Interviewer: We start with an 84-residue minibinder against a VapC family toxin from a type II toxin-antitoxin system of Verrucomicrobiota.

Target: MTVVLDTNAYSEWVRDGLWAEEIETATLLVIPAPVLGELRDGFLKGTRAAMNEKVLSALLESTMVAVASIGESTTHHYARFKNELRKMGKPIPTNDIWIAAIAHEVGGILLTSDAHFKYLPQVKTKLR

Starting binder: SDEEELKLSFDEVADLIESSAKKLKAEGKENSAAVFILLFHIIAKNKNLSLDEKEELVDVLVKNFPKHANFARRKFARVKEAAQ

Computed backbone of the complex, before any changes:
């Protein structure tokens, strides 16, 4: 089972151990590149940047953990999702559309506390 | 310091795991994945320990961080595969 983390789910797991049960069952843990960008932006805004980067870097050294990039094929999912959201009148932040597109492309279950991902029912989500 | 952590003896790593877990438990943070992630890294990247000794330390880690046990064992299985 492939599990995909959004930015808040990563932080909730690292700080509090939330999502541990879902991550326990994963054969592959995927972190989308936009999530890494948001995490590192947050690290630079805080007072614990070096420690937070040390934790993330240590996690990324595992072969069970993969960074998923935006590729040419990803753009087709992004465009379709953005058009569907526009037709519904339910715009979401651009990074969240990329996160959804990546989660769909890798066939993973997106762990999120953001209910707006439910507007894209083709994206498998675990909401909490 | 980071390099020193990767040269710790078996007993030093075991003591670090246990003391870190006790400290987190006293703070009500025993489920945090941050400390678990760092301790696993220290085990996996240790420069002085055999693969068998590392596996024993993963057992110590799992005992002290049971919420992350399956993830730890799966990660270490990949470490063993890479060493072949």
């Amino acid at each position: 089972m492939t599990v995909v983390l959004d930015t808040n789910a990563y932080s909730e797991w690292v700080r509090d151990g939330l999502w541990a049960e879902e991550i326990e069952t994963a054969t592959l843990l995927v972190i989308p590149a936009p999530v890494l960008g948001e995490l590192r932006d947050g690290f630079l805004k805080g007072t614990r940047a070096a420690m937070n980067e040390k934790v993330l870097s240590a996690l990324l050294e595992s072969t069970m953990v993969a960074v998923a990039s935006i590729g040419e094929s990803t753009t087709h999912h992004y465009a379709r999702f953005k058009n569907e959201l526009r037709k519904m009148g339910k715009p979401i932040p651009t990074n969240d559309i990329w996160i959804a597109a990546i989660a769909h492309e890798v066939g993973g279950i997106l762990l999120t506390s953001d209910a707006h991902f439910k507007y894209l029912p083709q994206v498998k989500t675990k909401l909490r | 310091s980071d390099e020193e952590e990767l040269k710790l003896s078996f007993d030093e790593v075991a003591d670090l795991i246990e003391s870190s877990a006790k400290k987190l438990k006293a703070e009500g943070k025993e489920n945090s994945a941050a400390v678990f992630i760092l301790l696993f890294h220290i085990i996996a990247k240790n420069k002085n320990l055999s693969l068998d000794e590392k596996e024993e330390l993963v057992d110590v880690l799992v005992k002290n961080f049971p919420k992350h046990a399956n993830f730890a064992r799966r990660k270490f299985a990949r470490v063993k595969e890479a060493a072949q």

How does it sit?

Designer: The binder's helix 3 lies against target Trp13, Val14 and the helix bearing Val55 and Ala58. Its helix 5 covers target Glu24 and Met64, and salt bridges reach target Lys54 and Glu61. All structures and changes in binding here are computed, and none is confirmed by measurement.

Interviewer: Binder Lys45 makes the salt bridge to target Glu61. What does K45Q do?

Designer: Predicted binding is essentially unchanged, so the start remains our working design. Glutamine only grazes Glu61, but binder His41 gains a hydrogen bond to it, which may compensate.

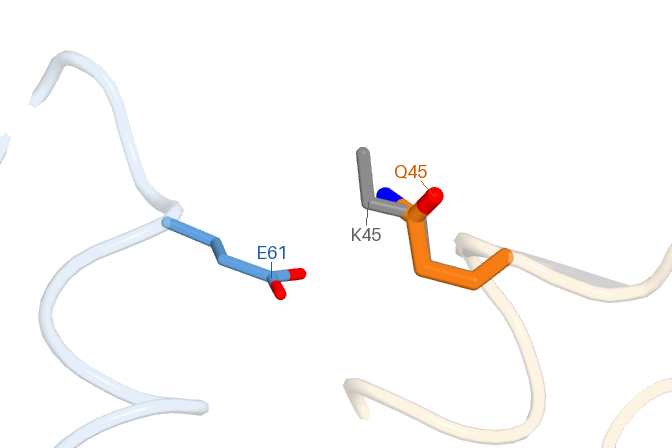
K45Q beside target Glu61, with the old side chain gray, the new one orange and target residues blue. Throughout, dashed lines are the polar contacts of just the one model drawn; a bond that most other predictions lack is treated as absent in the text.

Interviewer: And S32D, I37W and H41N together? Ser32 hydrogen-bonds to the target's Val14 backbone, Ile37 contacts target Trp13, Val55, Ala58 and Leu59, and His41 also touches Ala58.

Designer: Predicted affinity falls sharply, and the mutant cannot be reliably placed. Tryptophan may be too bulky for that hydrophobic patch, though any of the three could be responsible.

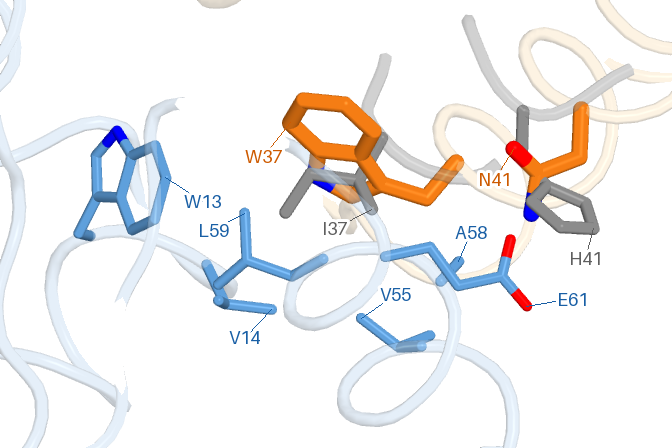
I37W and H41N with target Trp13, Val55, Ala58 and Leu59.

Interviewer: What about L38M, K45L and R74I? Leu38 rests on target Lys54 and Val55, Lys45 pairs with target Glu61, and Arg74 touches target Met64 while hydrogen-bonding to the Thr25 and Ala26 backbone.

Designer: This mutant is predicted to bind worse. Methionine adds contact with target Ala58, but the salt bridge and arginine's hydrogen bonds disappear, which may cost more.

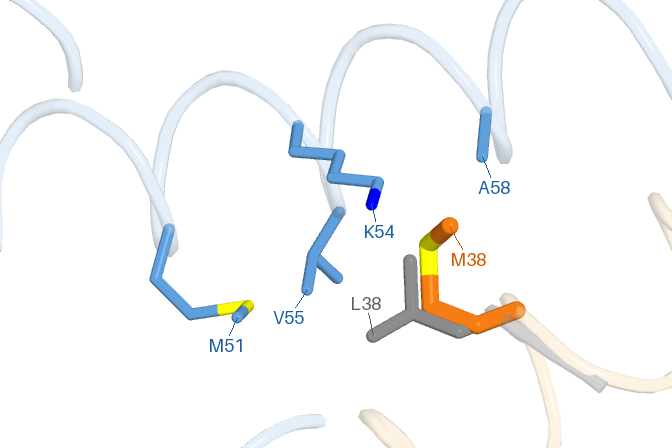
L38M with target Met51, Lys54, Val55 and Ala58.

Interviewer: Take A34G, R74K and A82E. Ala34 touches target Val14 and Val55, Arg74 holds that target backbone, and Ala82 has no steady partner.

Designer: Predicted binding is improved, and this becomes the working design. Glycine keeps only a backbone hydrogen bond to Val14, lysine bonds to the backbone of target Glu24 and Ala26, and glutamate brushes target Thr63. No single mutation can take the credit.

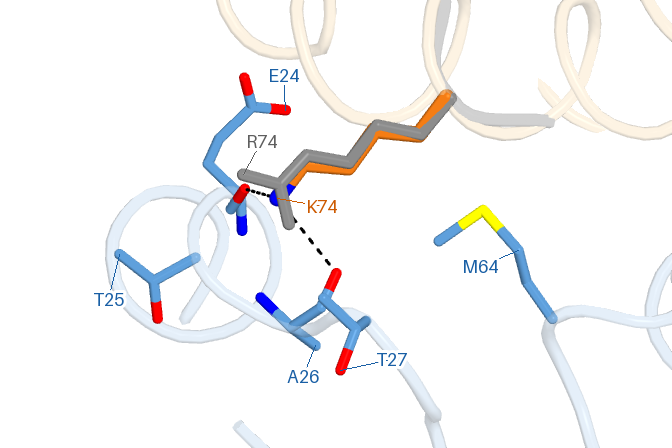
R74K with target Glu24, Thr25, Ala26 and Met64.

Interviewer: Binder Asn70 lies against target Glu24 and hydrogen-bonds to it through its own backbone. How does N70K fare?

Designer: Predicted affinity rises, so it is carried forward. Lysine forms a salt bridge with Glu24, while backbone bonds from binder positions 70 and 71 go. A positive charge beside this acid probably helps.

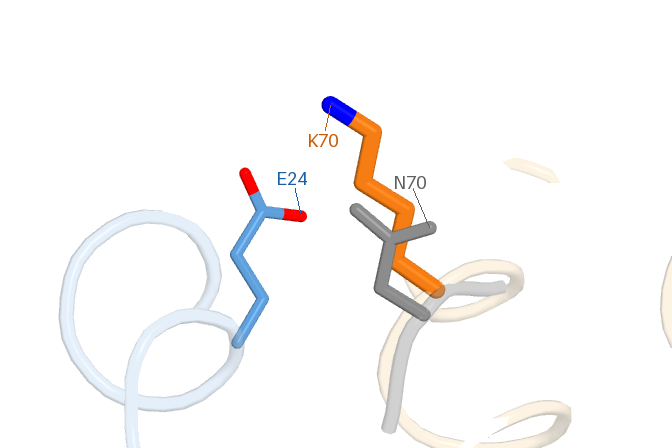
N70K beside target Glu24.

Interviewer: Now N31M, H41D and H68L. Asn31 shares a backbone hydrogen bond with target Gly17, His41 touches target Ala58, and His68 skims target Trp13, Gly17 and Ala20.

Designer: The modelled interaction gets much weaker. Methionine keeps the backbone bond, but aspartate brings negative charge near target Glu61, and binder Lys70 and Lys74 lose their bonds to target Glu24. Repulsion is a plausible contributor, though it isn't isolated here.

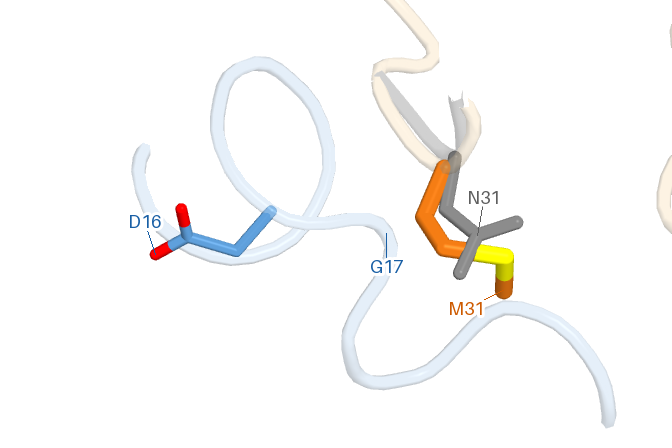
N31M with target Asp16 and Gly17.

Interviewer: Binder Ala33 nestles against target Trp13, with backbone hydrogen bonds to it and Val14. What happens with A33L?

Designer: Predicted binding is greatly reduced, with no dependable model of the complex. The backbones approach so closely that leucine probably cannot fit.

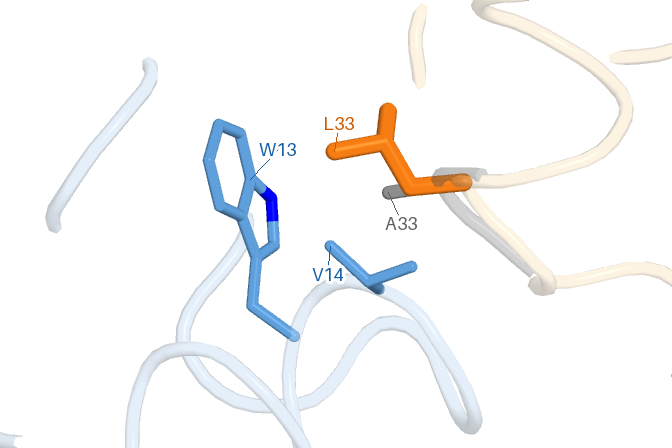
A33L with target Trp13 and Val14.

Interviewer: And D2F, A33Q and I37L? Asp2 forms a salt bridge with target Lys54, while Ala33 and Ile37 both meet target Trp13.

Designer: They are predicted to weaken binding severely, leaving the binder's placement uncertain. Crowding at position 33 would fit the previous result, but the other mutations may contribute.

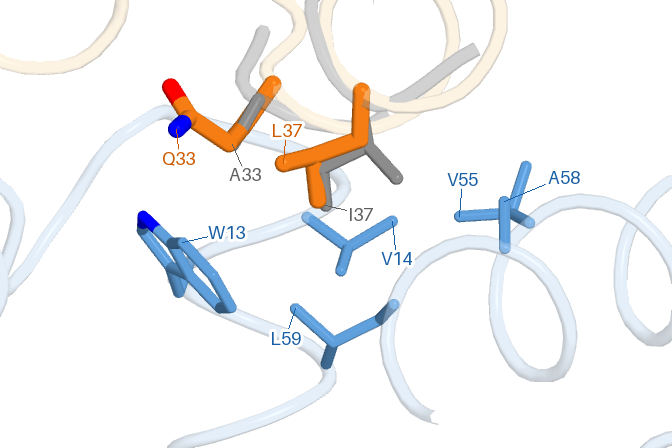
I37L and A33Q with target Trp13, Val14, Val55 and Leu59.

Interviewer: Binder Lys74 bonds to the backbone of target Glu24 and Ala26 and touches Met64. What does K74I do?

Designer: Predicted affinity falls. Isoleucine still reaches Met64, but its side chain cannot donate hydrogen bonds, which likely explains the loss.

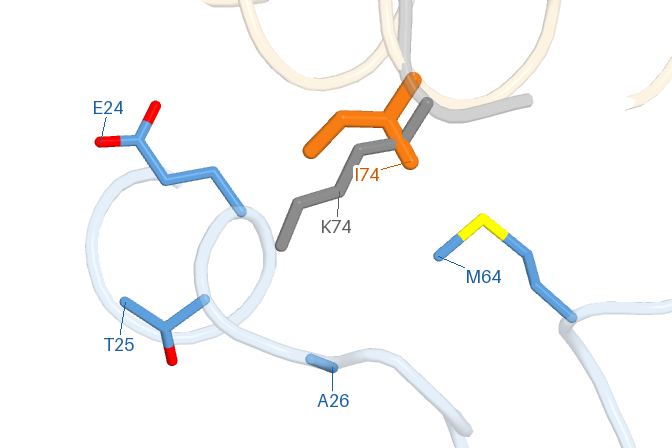
K74I with target Glu24, Ala26 and Met64.

Interviewer: And K74P, replacing the same lysine?

Designer: That is also predicted to bind worse. Proline makes no lasting target contact, and the interface shifts: binder Ile37 leaves target Trp13, while new salt bridges appear elsewhere. Besides removing the donor, proline may distort helix 5.

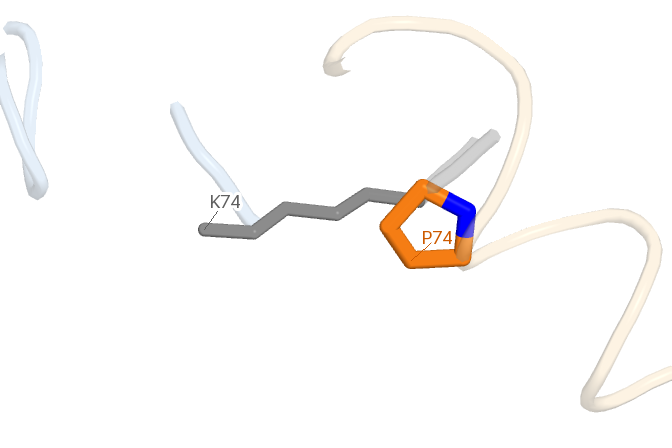
K74P, with the old binder laid onto the new pose.

Interviewer: Consider E5G, N31E and R78F. Glu5 pairs with target Lys54, Asn31 bonds to target Gly17, and Arg78 hydrogen-bonds to target Thr27 and Thr63 while touching Met64.

Designer: Predicted binding is reduced. The Gly17 bond and Met64 contact survive, but arginine's hydrogen bonds vanish, as do the salt bridges from binder Glu5 and Lys70. Any of these polar losses could matter.

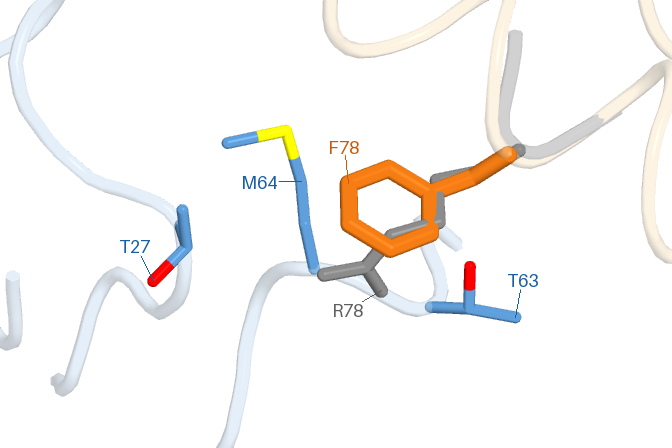
R78F with target Thr27, Thr63 and Met64.

Interviewer: Binder Lys75 leans on target Met64. What about K75M?

Designer: The modelled interaction gets stronger, and the mutation joins the working design. Methionine contacts target Ser62 and Met64, and binder Phe71 picks up target Leu29. An uncharged, flexible chain probably suits this hydrophobic spot, apparently enough to offset losing binder Lys70's salt bridge.

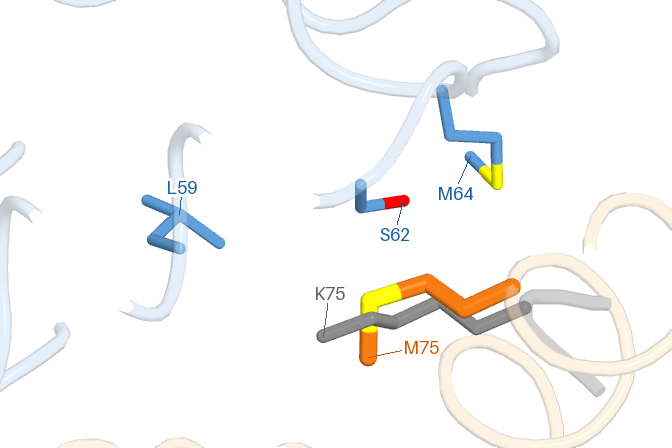
K75M with target Leu59, Ser62 and Met64.

Interviewer: What does N31D do, given Asn31's backbone bond to target Gly17?

Designer: Predicted affinity holds about level, so Asn31 stays. Aspartate makes the same bond, presumably because it involves no side chain.

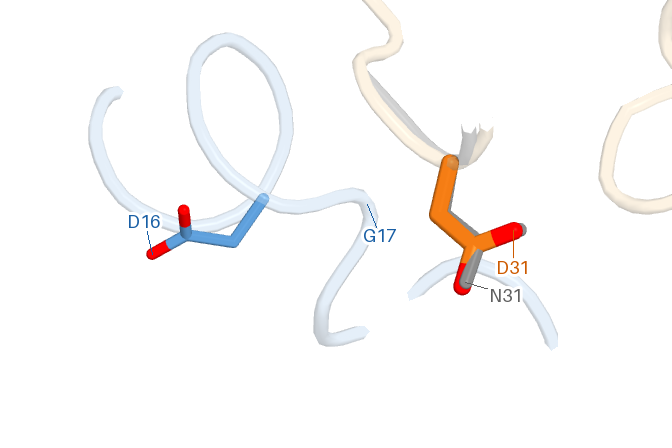
N31D with target Asp16 and Gly17.

Interviewer: Binder Glu82 now hydrogen-bonds to target Thr63. What follows from E82R?

Designer: Predicted binding hardly changes. Arginine rests against Thr63 without the hydrogen bond, suggesting that bond is dispensable.

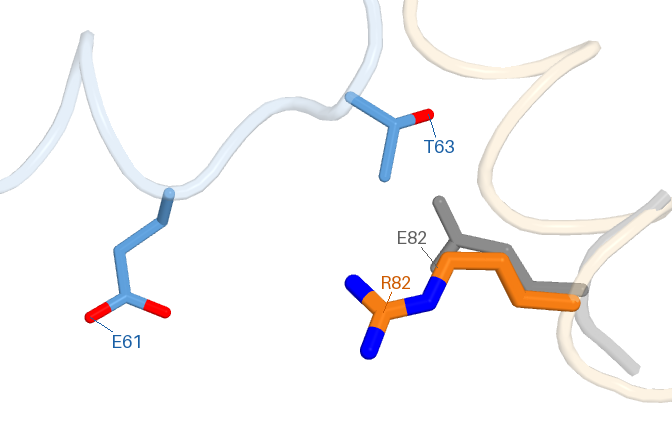
E82R with target Glu61 and Thr63.

Interviewer: How about A33V, at the alanine bonded to target Trp13 and Val14?

Designer: It is predicted to weaken binding. Valine touches both but loses the backbone bond to Trp13, and binder Phe71 leaves target Leu29, although binder Lys70 regains its salt bridge. Even a small branch may push the backbones apart.

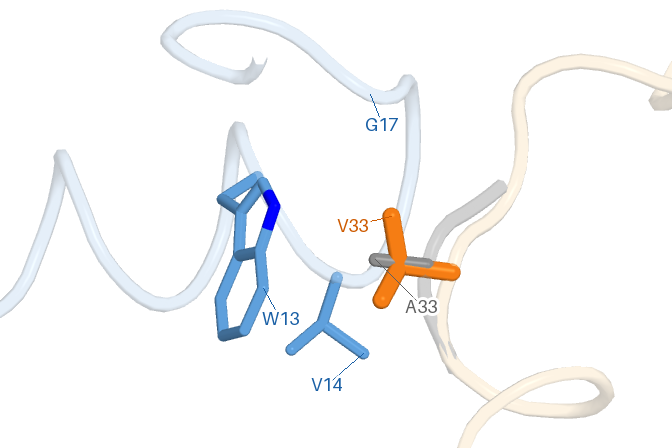
A33V with target Trp13, Val14 and Gly17.

Interviewer: And E82K, replacing the glutamate bonded to target Thr63?

Designer: The mutant is predicted to bind about as well, and Glu82 stays. Lysine finds no steady partner, so this position probably contributes little.

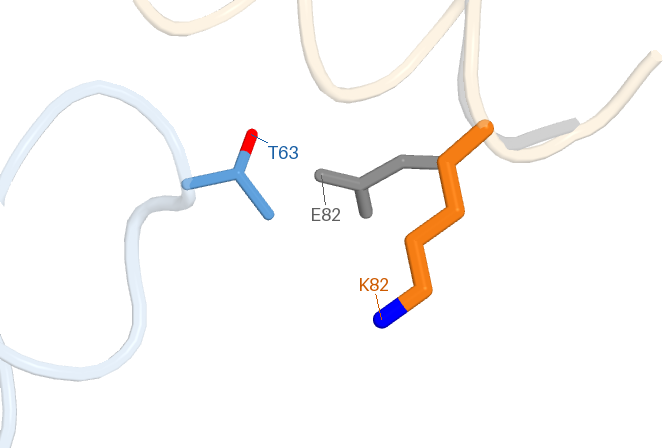
E82K with target Thr63.

Interviewer: Binder Lys67, in a loop, touches target Ala20. What does K67L bring?

Designer: The modelled interaction is much the same, so the lysine remains. Leucine reaches target Gly17 as well as Ala20, but that extra contact seems to add little.

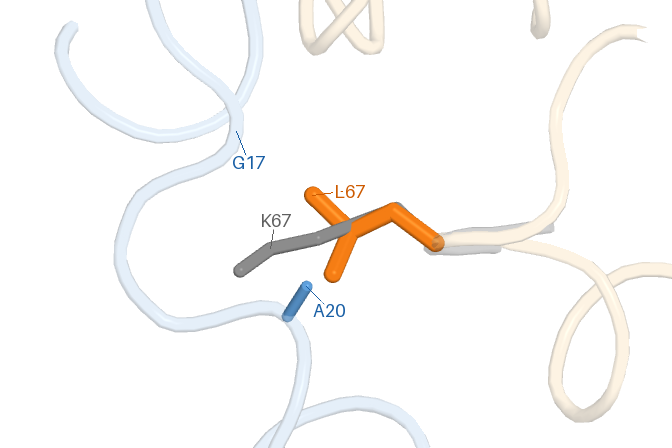
K67L with target Gly17 and Ala20.

Interviewer: Binder Ile37 contacts target Trp13, Val55, Ala58 and Leu59. What about I37V?

Designer: Predicted binding is about unchanged, and Ile37 is kept. The shorter valine loses Val55 but retains the other hydrophobic contacts, which appear sufficient.

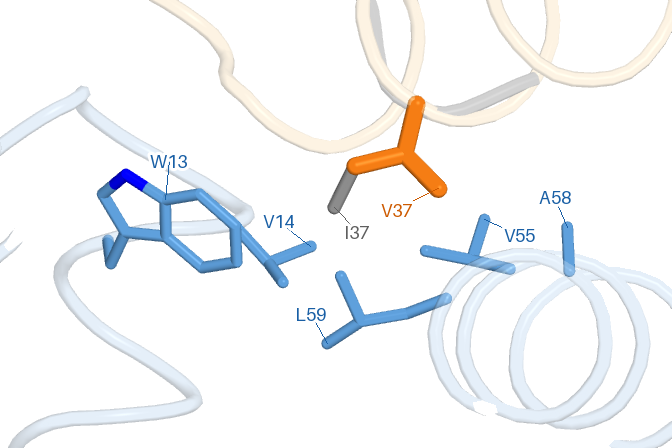
I37V with target Trp13, Val55, Ala58 and Leu59.

Interviewer: Which design comes out best overall?

Designer: The one carrying A34G, N70K, R74K, K75M and A82E. It is predicted to bind far better than the start, with a confidently modelled interface.

Final binder: SDEEELKLSFDEVADLIESSAKKLKAEGKENSAGVFILLFHIIAKNKNLSLDEKEELVDVLVKNFPKHAKFARKMFARVKEEAQ

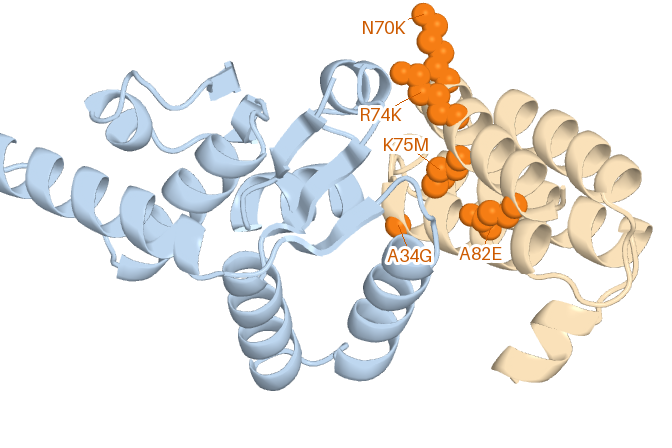
The final complex, with the target pale blue, the binder pale orange and side chains differing from the start as orange spheres.

Interviewer: So what does this target want from a binder?

Designer: The predictions favor small residues at binder positions 33 and 34, where the backbone meets target Trp13 and Val14. The hydrophobic center takes isoleucine or valine at 37, with Phe71, never varied, also contacting target Trp13. On helix 5, they favor lysine at 70 beside target Glu24, a hydrogen-bond donor such as lysine at 74, and methionine at 75 against target Met64. Binder Asp2, Glu5 and Arg78 supply polar contacts that may be worth keeping, though they change only in combinations. Positions 31, 45, 67 and 82 tolerate the single mutations tried.

The predictions argue against enlarging position 33 or putting isoleucine or proline at 74. Less certainly, they disfavor tryptophan at 37 and an acid at 41, next to target Glu61.